The starting design is a 113-residue nanobody (VHH) modelled against a helical surface of a MarR-family DNA-binding transcriptional regulator from Actinomycetes. All structures, and all gains, losses and neutral effects described here, are computed rather than measured. Residues are numbered sequentially along each chain, not by an antibody scheme.

Target: MESPHASRHPHDPVPPHDPSRSHDPSRSHDPGRSHDPGRSHDPGRSHDPGRSHEETPASWEGLPSWLLAQTAHHAGRLVAEGFSSVGGRGYHYRLLAALEQYGPASQAALGRRSGIHVSDMVATINELAERELVERAPDPSDRRRNIISPTTAGKRQLRRLEEQLAERQDELLAPLSAEEREQLTGLLSKLLDHHNRLAGARGEPRR

Starting design: QVQLQESGGGLVQAGGSLRLSCAASGNTDSIRSMGWYRQAPGKEREFVAAISFPGITNYADSVKGRFTISRDNAKNTVYLQMNSLKPEDTAVYYCASNGRRYWGQGTQVTVSS

A model of the two together, with the target as the first chain:
Amino acid sequence: MESPHASRHPHDPVPPHDPSRSHDPSRSHDPGRSHDPGRSHDPGRSHDPGRSHEETPASWEGLPSWLLAQTAHHAGRLVAEGFSSVGGRGYHYRLLAALEQYGPASQAALGRRSGIHVSDMVATINELAERELVERAPDPSDRRRNIISPTTAGKRQLRRLEEQLAERQDELLAPLSAEEREQLTGLLSKLLDHHNRLAGARGEPRR
Amino acid sequence: QVQLQESGGGLVQAGGSLRLSCAASGNTDSIRSMGWYRQAPGKEREFVAAISFPGITNYADSVKGRFTISRDNAKNTVYLQMNSLKPEDTAVYYCASNGRRYWGQGTQVTVSS
Repeated sequence: MESPHASRHPHDPVPPHDPSRSHDPSRSHDPGRSHDPGRSHDPGRSHDPGRSHEETPASWEGLPSWLLAQTAHHAGRLVAEGFSSVGGRGYHYRLLAALEQYGPASQAALGRRSGIHVSDMVATINELAERELVERAPDPSDRRRNIISPTTAGKRQLRRLEEQLAERQDELLAPLSAEEREQLTGLLSKLLDHHNRLAGARGEPRR
Repeated sequence: QVQLQESGGGLVQAGGSLRLSCAASGNTDSIRSMGWYRQAPGKEREFVAAISFPGITNYADSVKGRFTISRDNAKNTVYLQMNSLKPEDTAVYYCASNGRRYWGQGTQVTVSS
């Protein structure tokens, strides 16, 4: 997520709009703006601008949901900075990684595999093609469509993006021991699997 | 619902090498990382190495530079290449996924001096 309007006031849990994501600029309208539980239940405590947060944390800052949301913001920032430092973006990584994992593909198949919204696929492919990181060729079985393939430079760029991703994980997790990092992965995976299963139970198609 | 099967353990002389494998089956789409832990007699189980499925690796300090974890995406299989083995590496090695959520049955590695 790219958030140039991050508040200088750390008591505000999020800028006025939900951080929903950096990958869908059309999703700025959050119809169910949820209250920050700690914010709506502030027991009349006034925010003294002269006080250190280390000395008097707000009551909601102990909630796991708050901690998770704030940490995720830093994770997104670090990954985006890493990709940017090698001239890349998250969509570049997703598209090049999908090509590496699944092989050359049509734009439609690549969209499904990369998770890039269709509205962004053309622009992303054009960006990479202009930089000679991918190439288009007519599909031998259907000349009305193109197959997208990585170039040698595109494969090299993927390696640079992967290196940055690894470095940003180390930066994010620096205060954790190797064992604590694996414990964190386990806990986050358990939560994610649970909530993904519930989303699937709402009747959303599974691939 | 994930099953993990280790292989490749055995007896090796100090300074030698050994390669462990761990194959995952079952609901493998839920796997986000795989790794290795070990337990020597009379000691607690300790972390050795892990690899996440974009390929990010994580190693305990005691094995850095000597052990290498790698992954074959097509086969849901993870390998632990163990070089420059020491008697202190003697343990039962367990494969685990998702940070200790699923465990294999373990494979014995014995390093003789």

In CDR1, binder R32 rests against target L192 and forms a salt bridge with D193. Framework F47 covers target A178, E179 and E182. In CDR2, A50 meets target E182, I56 meets A166, and N58 hydrogen-bonds to E182 and the A178 backbone. In CDR3, N98 lies against target S189, while R100 and R101 pair with target E179 and D193, respectively. Each trial modifies the best design so far, called the reference, and is compared with it. Mutations always refer to the binder.

Trial 1 introduces Y59H/R100T. Y59 in CDR2 grazes target A178, and R100 lies against target Q183 while pairing with E179. With these mutations, the binder may well bind more avidly, according to the prediction, and the variant becomes the reference. H59 still grazes A178, and T100 makes no lasting contact. Binder S33 gains a hydrogen bond to target E182, while binder P54 and N58 reach target L165 and R181. These contacts may outweigh the lost salt bridge, but neither mutation can be credited alone.

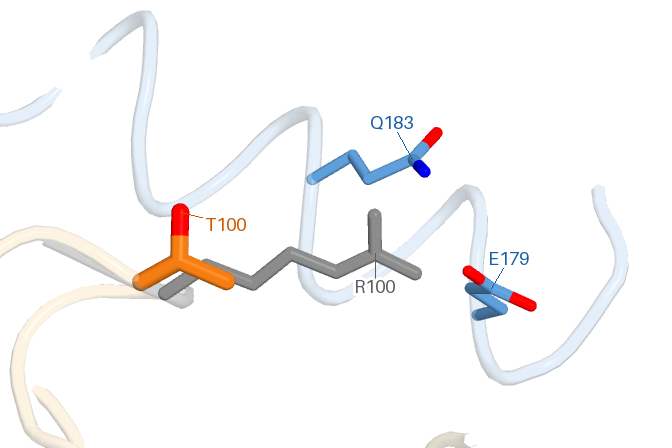
R100T near target E179 and Q183, with the old side chain gray, the new one orange and target residues blue. Throughout, dashed lines are the polar contacts of just the one model drawn; some don't hold up in repeat predictions, and the text doesn't count them.

Trial 2 tests S33T/R101T. S33 in CDR1 hydrogen-bonds to target E182, and R101 pairs with target D193. If the binder takes on both, its predicted engagement is preserved, and the reference stands. T33 keeps the hydrogen bond and adds packing against target T185, whereas T101 disengages. The R101 salt bridge seems dispensable, or its loss is compensated.

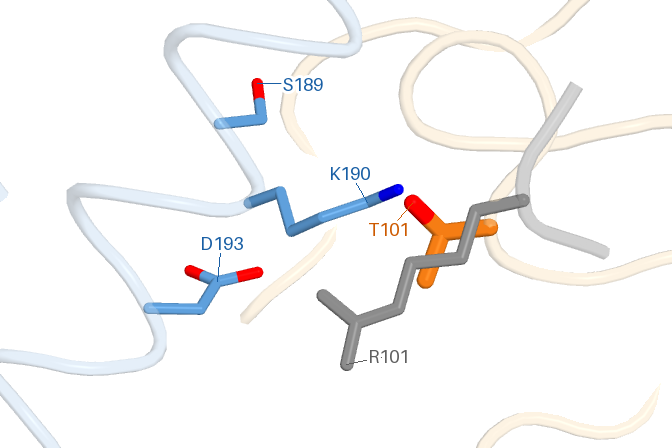
R101T near target S189, K190 and D193.

Trial 3 makes G99H in CDR3, where the glycine backbone hydrogen-bonds to target E182. Taken on its own, G99H appears binding-neutral in the model and is not retained. H99 bonds to E182 and contacts target T185 and G186. As the binder shifts, its Y37 engages E182 while S33 and A50 let go, suggesting an even exchange.

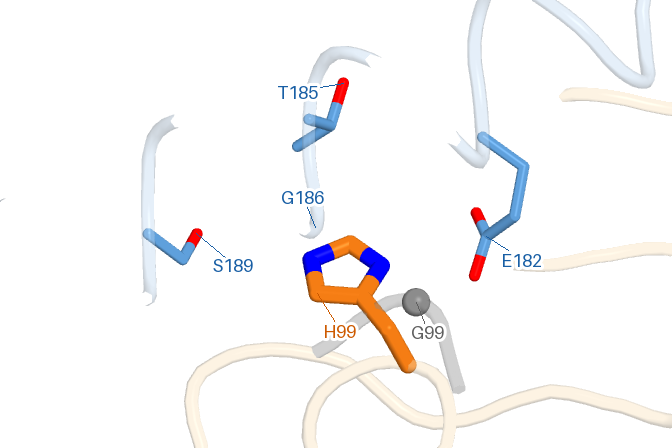
G99H near target E182, T185, G186 and S189.

Trial 4 combines S33T/S52A/P54G/H59Y. S33 bonds to target E182, S52 has no stable partner, P54 contacts target L165, and H59 skims target A178. When these mutations enter the reference, predicted binding declines, and they are dropped. T33 meets target T185, A52 remains unengaged, and the L165 contact disappears. Binder positions 33 and 99 lose their hydrogen bonds to E182, although N58 gains one. Lost contacts and a more flexible CDR2 could both contribute.

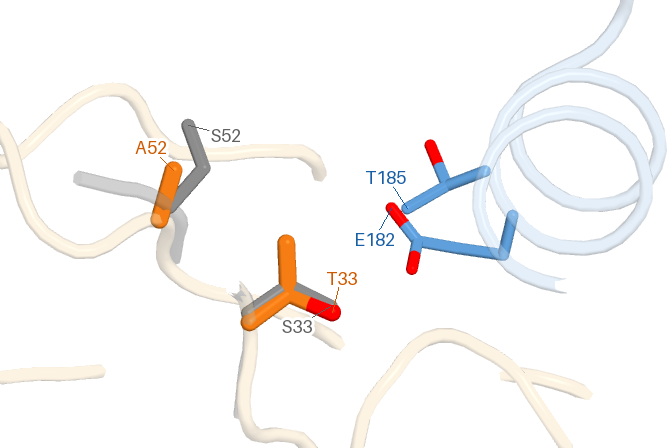
S33T and S52A near target E182 and T185.

Trial 5 applies I56T/R101W. I56 nestles against target A166 and Q169, and R101 pairs with target D193. This variant loses predicted affinity and is set aside. In a shifted pose, W101 leans on target K190, but T56 and binder P54 lack steady contacts. Because R101 was replaced without cost in trial 2, the smaller, more polar residue at 56 is the likelier cause, although the tryptophan may contribute.

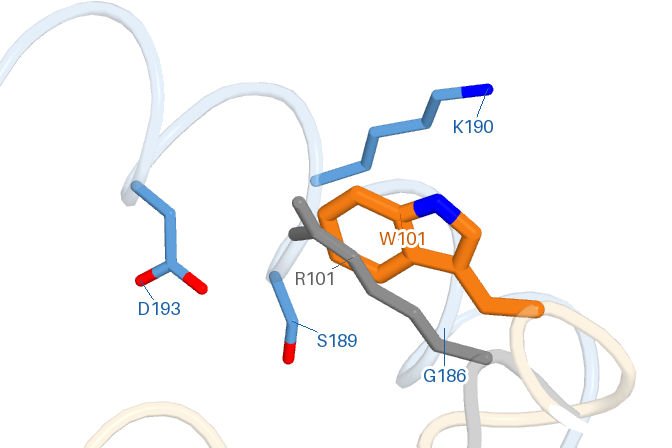
R101W near target G186, S189, K190 and D193.

Trial 6 introduces S33R/F53Y/G99R/R101M. S33 and the G99 backbone bond to target E182, F53 in CDR2 contacts target Q101, and binder R101 pairs with target D193. With this set, the binder is expected to bind much as before, so the reference remains. The pose moves, R33 forms a salt bridge with E182, and Y53 keeps the Q101 contact. R99 makes only glancing contact and M101 none that lasts, which may offset the new charge pair.

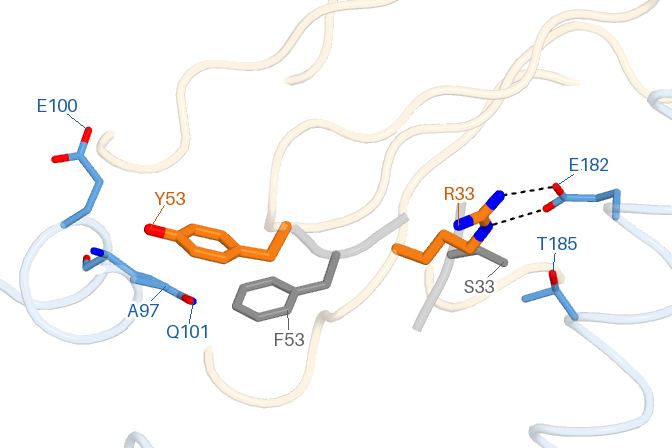
F53Y and S33R near target Q101, E182 and T185.

Trial 7 tests A50K/F53N/G99K/R101H. A50 and G99 contact target E182, F53 meets target Q101, and R101 pairs with target D193. If the binder takes on these mutations, its predicted engagement is severely impaired, and they are discarded. The variant cannot be placed reliably, so contacts offer no explanation. Lysines may be hard to accommodate where small residues approached E182, despite their complementary charge.

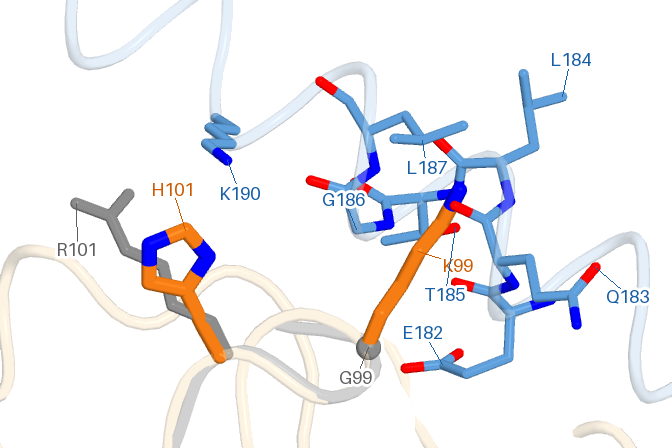
R101H and G99K, laid onto the reference pose, near target E182, Q183, G186 and K190.

Trial 8 makes G55F at a CDR2 glycine with no stable target contact. By itself, G55F appears to favor binding in the prediction, and it joins the reference. F55 settles against target E162 and L165. The pose adjusts so that binder P54 leaves L165 and binder R32 reaches target S189. The ring probably helps by covering the leucine and the aliphatic stem of the glutamate.

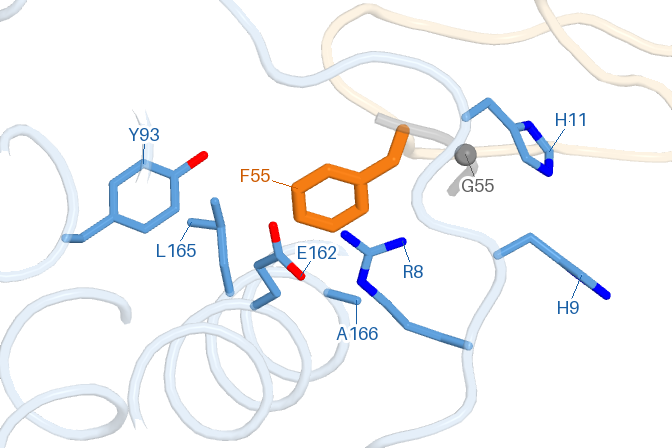
G55F near target Y93, E162, L165 and A166.

Trial 9 repeats G99H with F55 present, the glycine backbone still bonding to target E182. When it is introduced, computed binding holds steady, and the reference is unchanged. H99 again contacts target E182, T185 and G186, and binder Y37 bonds to E182. The accompanying shift costs contacts at binder R32, S33 and A50, apparently cancelling the gain.

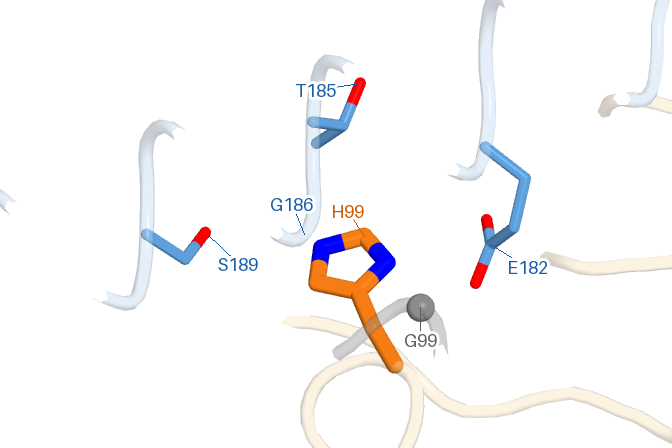
G99H beside target E182, T185, G186 and S189.

Trial 10 applies F53K to a residue that now has no steady partner on the target. The F53K variant loses predicted affinity and is not kept. K53 is likewise unengaged, so direct contacts do not explain the decline, although the pose shifts.

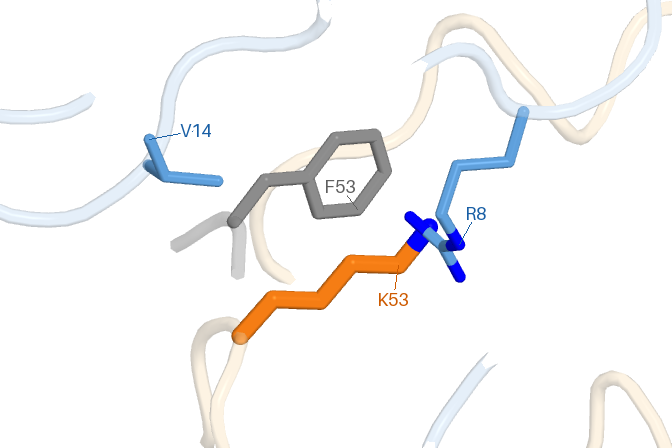
F53K near target R8 and V14.

Trial 11 tests S52L, where the CDR2 serine lightly brushes target E182 and T185. With S52L, the modelled binder may well bind less avidly, and serine stays. L52 presses against T185, but the binder moves, and its S33 and G99 lose their hydrogen bonds to E182. The added bulk plausibly disrupts this polar cluster.

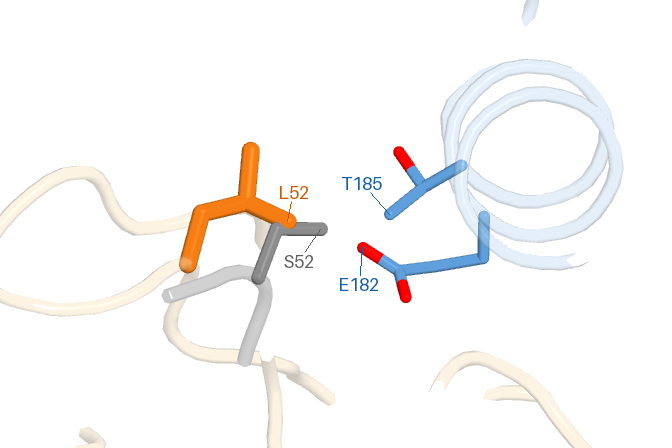
S52L near target E182 and T185.

Trial 12 makes I56D, replacing the isoleucine that lies against target A166 and Q169. If the binder takes on I56D, its engagement is predicted to be greatly impaired, and the reference stands. No reliable pose emerges. Aspartate would remove nonpolar packing and place a negative charge near target D170, an interpretation consistent with the decline of the T56 variant.

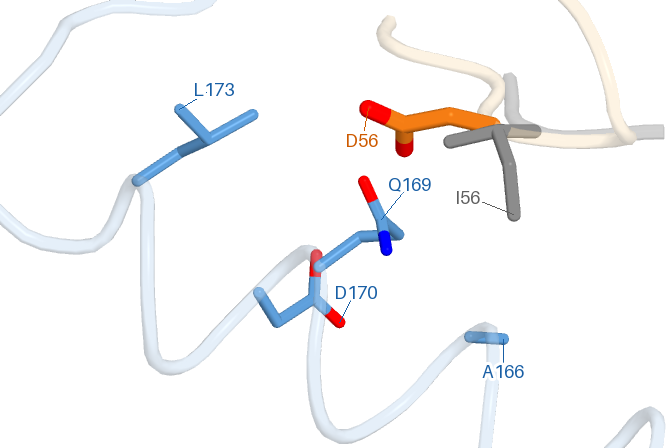
I56D, laid onto the reference pose, near target A166, Q169, D170 and L173.

Trial 13 combines R32K/S52K/F55W/G99Y. R32 contacts target S189, L192 and D193, S52 skims target E182 and T185, F55 covers target E162 and L165, and G99 bonds to E182. Together, these mutations appear to disfavor predicted binding strongly and are dropped. In an altered pose, K52 pairs with E182, W55 hydrogen-bonds to E162 but leaves L165, and Y99 lies along target T185, G186 and S189. K32 only grazes D193, and binder S33, A50 and I56 lose contacts. The new interactions seem unable to replace those displaced.

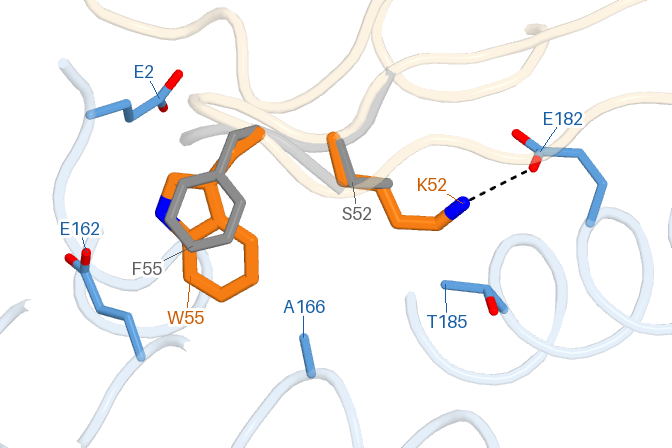
F55W and S52K near target E162, A166, E182 and T185, with the old binder laid onto the new pose.

Trial 14 introduces T28I/F53M/F55G/H59Y. T28 in CDR1 and F53 lack stable partners, F55 covers target E162 and L165, and H59 grazes target A178. When these enter the reference, modelled binding declines, and none is carried forward. The pose shifts, I28 and G55 are unengaged, and M53 only brushes target Q101. Removal of the F55 ring is the simplest explanation, mirroring trial 8.

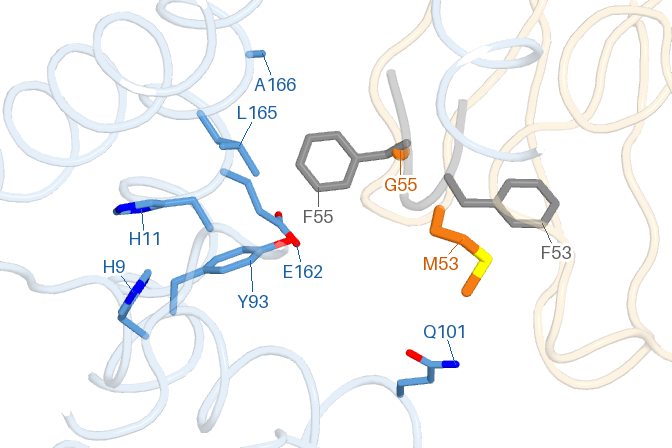
F55G and F53M near target Y93, Q101, E162 and L165.

Trial 15 applies R32Q/S33D/S52T/N98G. R32 pairs with target D193 and contacts S189 and L192, S33 bonds to target E182, and S52 and N98 lightly touch the same stretch of target. This variant suffers a large loss of predicted affinity and is discarded. It has no dependable pose, but removing a cation beside D193 and adding an anion beside E182 would both be expected to suit this acidic surface poorly.

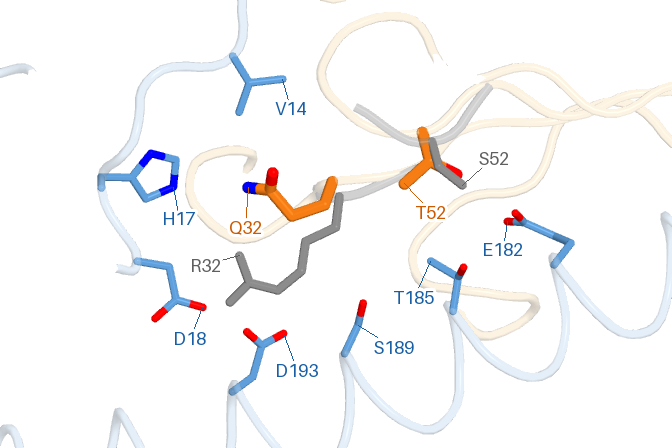
R32Q and S52T, laid onto the reference pose, near target E182, T185, S189 and D193.

Trial 16 tests F53M/G99H/T100D/R101T. F53 and T100 have no steady contacts, G99 bonds to target E182, and R101 now only skims target D193. With these mutations, the binder is predicted to bind more avidly and becomes the reference. In the adjusted pose, D100 forms a salt bridge with target K190, and H99 keeps the backbone bond while fitting against target E182 and Q183. M53 and T101 graze target Y93 and K190, respectively, and binder I56 leaves target Q169. Since G99H alone was neutral, better charge matching around K190 is a plausible reason, though no variant isolates it.

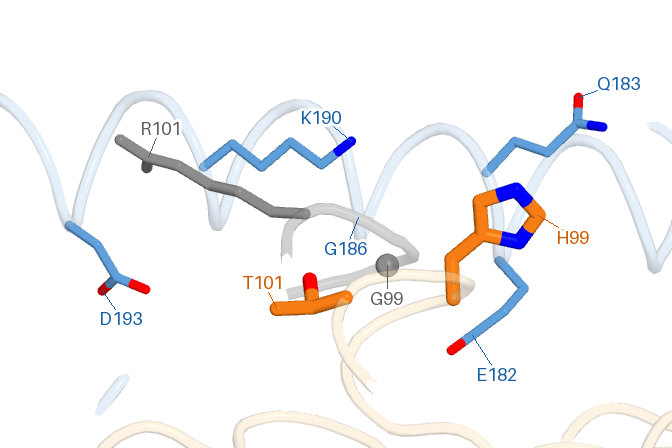
G99H and R101T near target E182, Q183, K190 and D193.

The trial 16 variant is the best design overall. It carries F53M/G55F/Y59H/G99H/R100D/R101T relative to the start, has a confidently modelled interface, and is predicted to bind far better than the starting design.

Final design: QVQLQESGGGLVQAGGSLRLSCAASGNTDSIRSMGWYRQAPGKEREFVAAISMPFITNHADSVKGRFTISRDNAKNTVYLQMNSLKPEDTAVYYCASNHDTYWGQGTQVTVSS

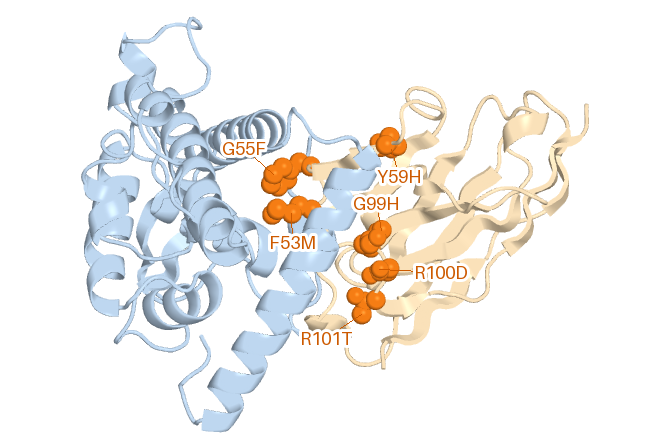
The final complex, with the target pale blue, the binder pale orange and side chains that differ from the start as orange spheres.

The predictions favor a binder that surrounds target E182, with hydrogen bonds from S33 and the backbone at 99 and packing from F47 and A50, while N58 holds target A178. They favor arginine at binder position 32, against target S189, L192 and D193, although it was only replaced alongside other mutations. In CDR2, they favor phenylalanine at 55 over target E162 and L165, and nonpolar isoleucine at 56. CDR3 does not need its original arginines, and the best design instead presents aspartate at 100 to target K190.

The predictions disfavor bulk at binder position 52, lysine at 53, and polar or acidic residues at 56. Adding positive charge around target E182 brings no predicted gain in any combination tried, and new contacts appear to offer little when they displace the existing hydrogen bonds to that glutamate.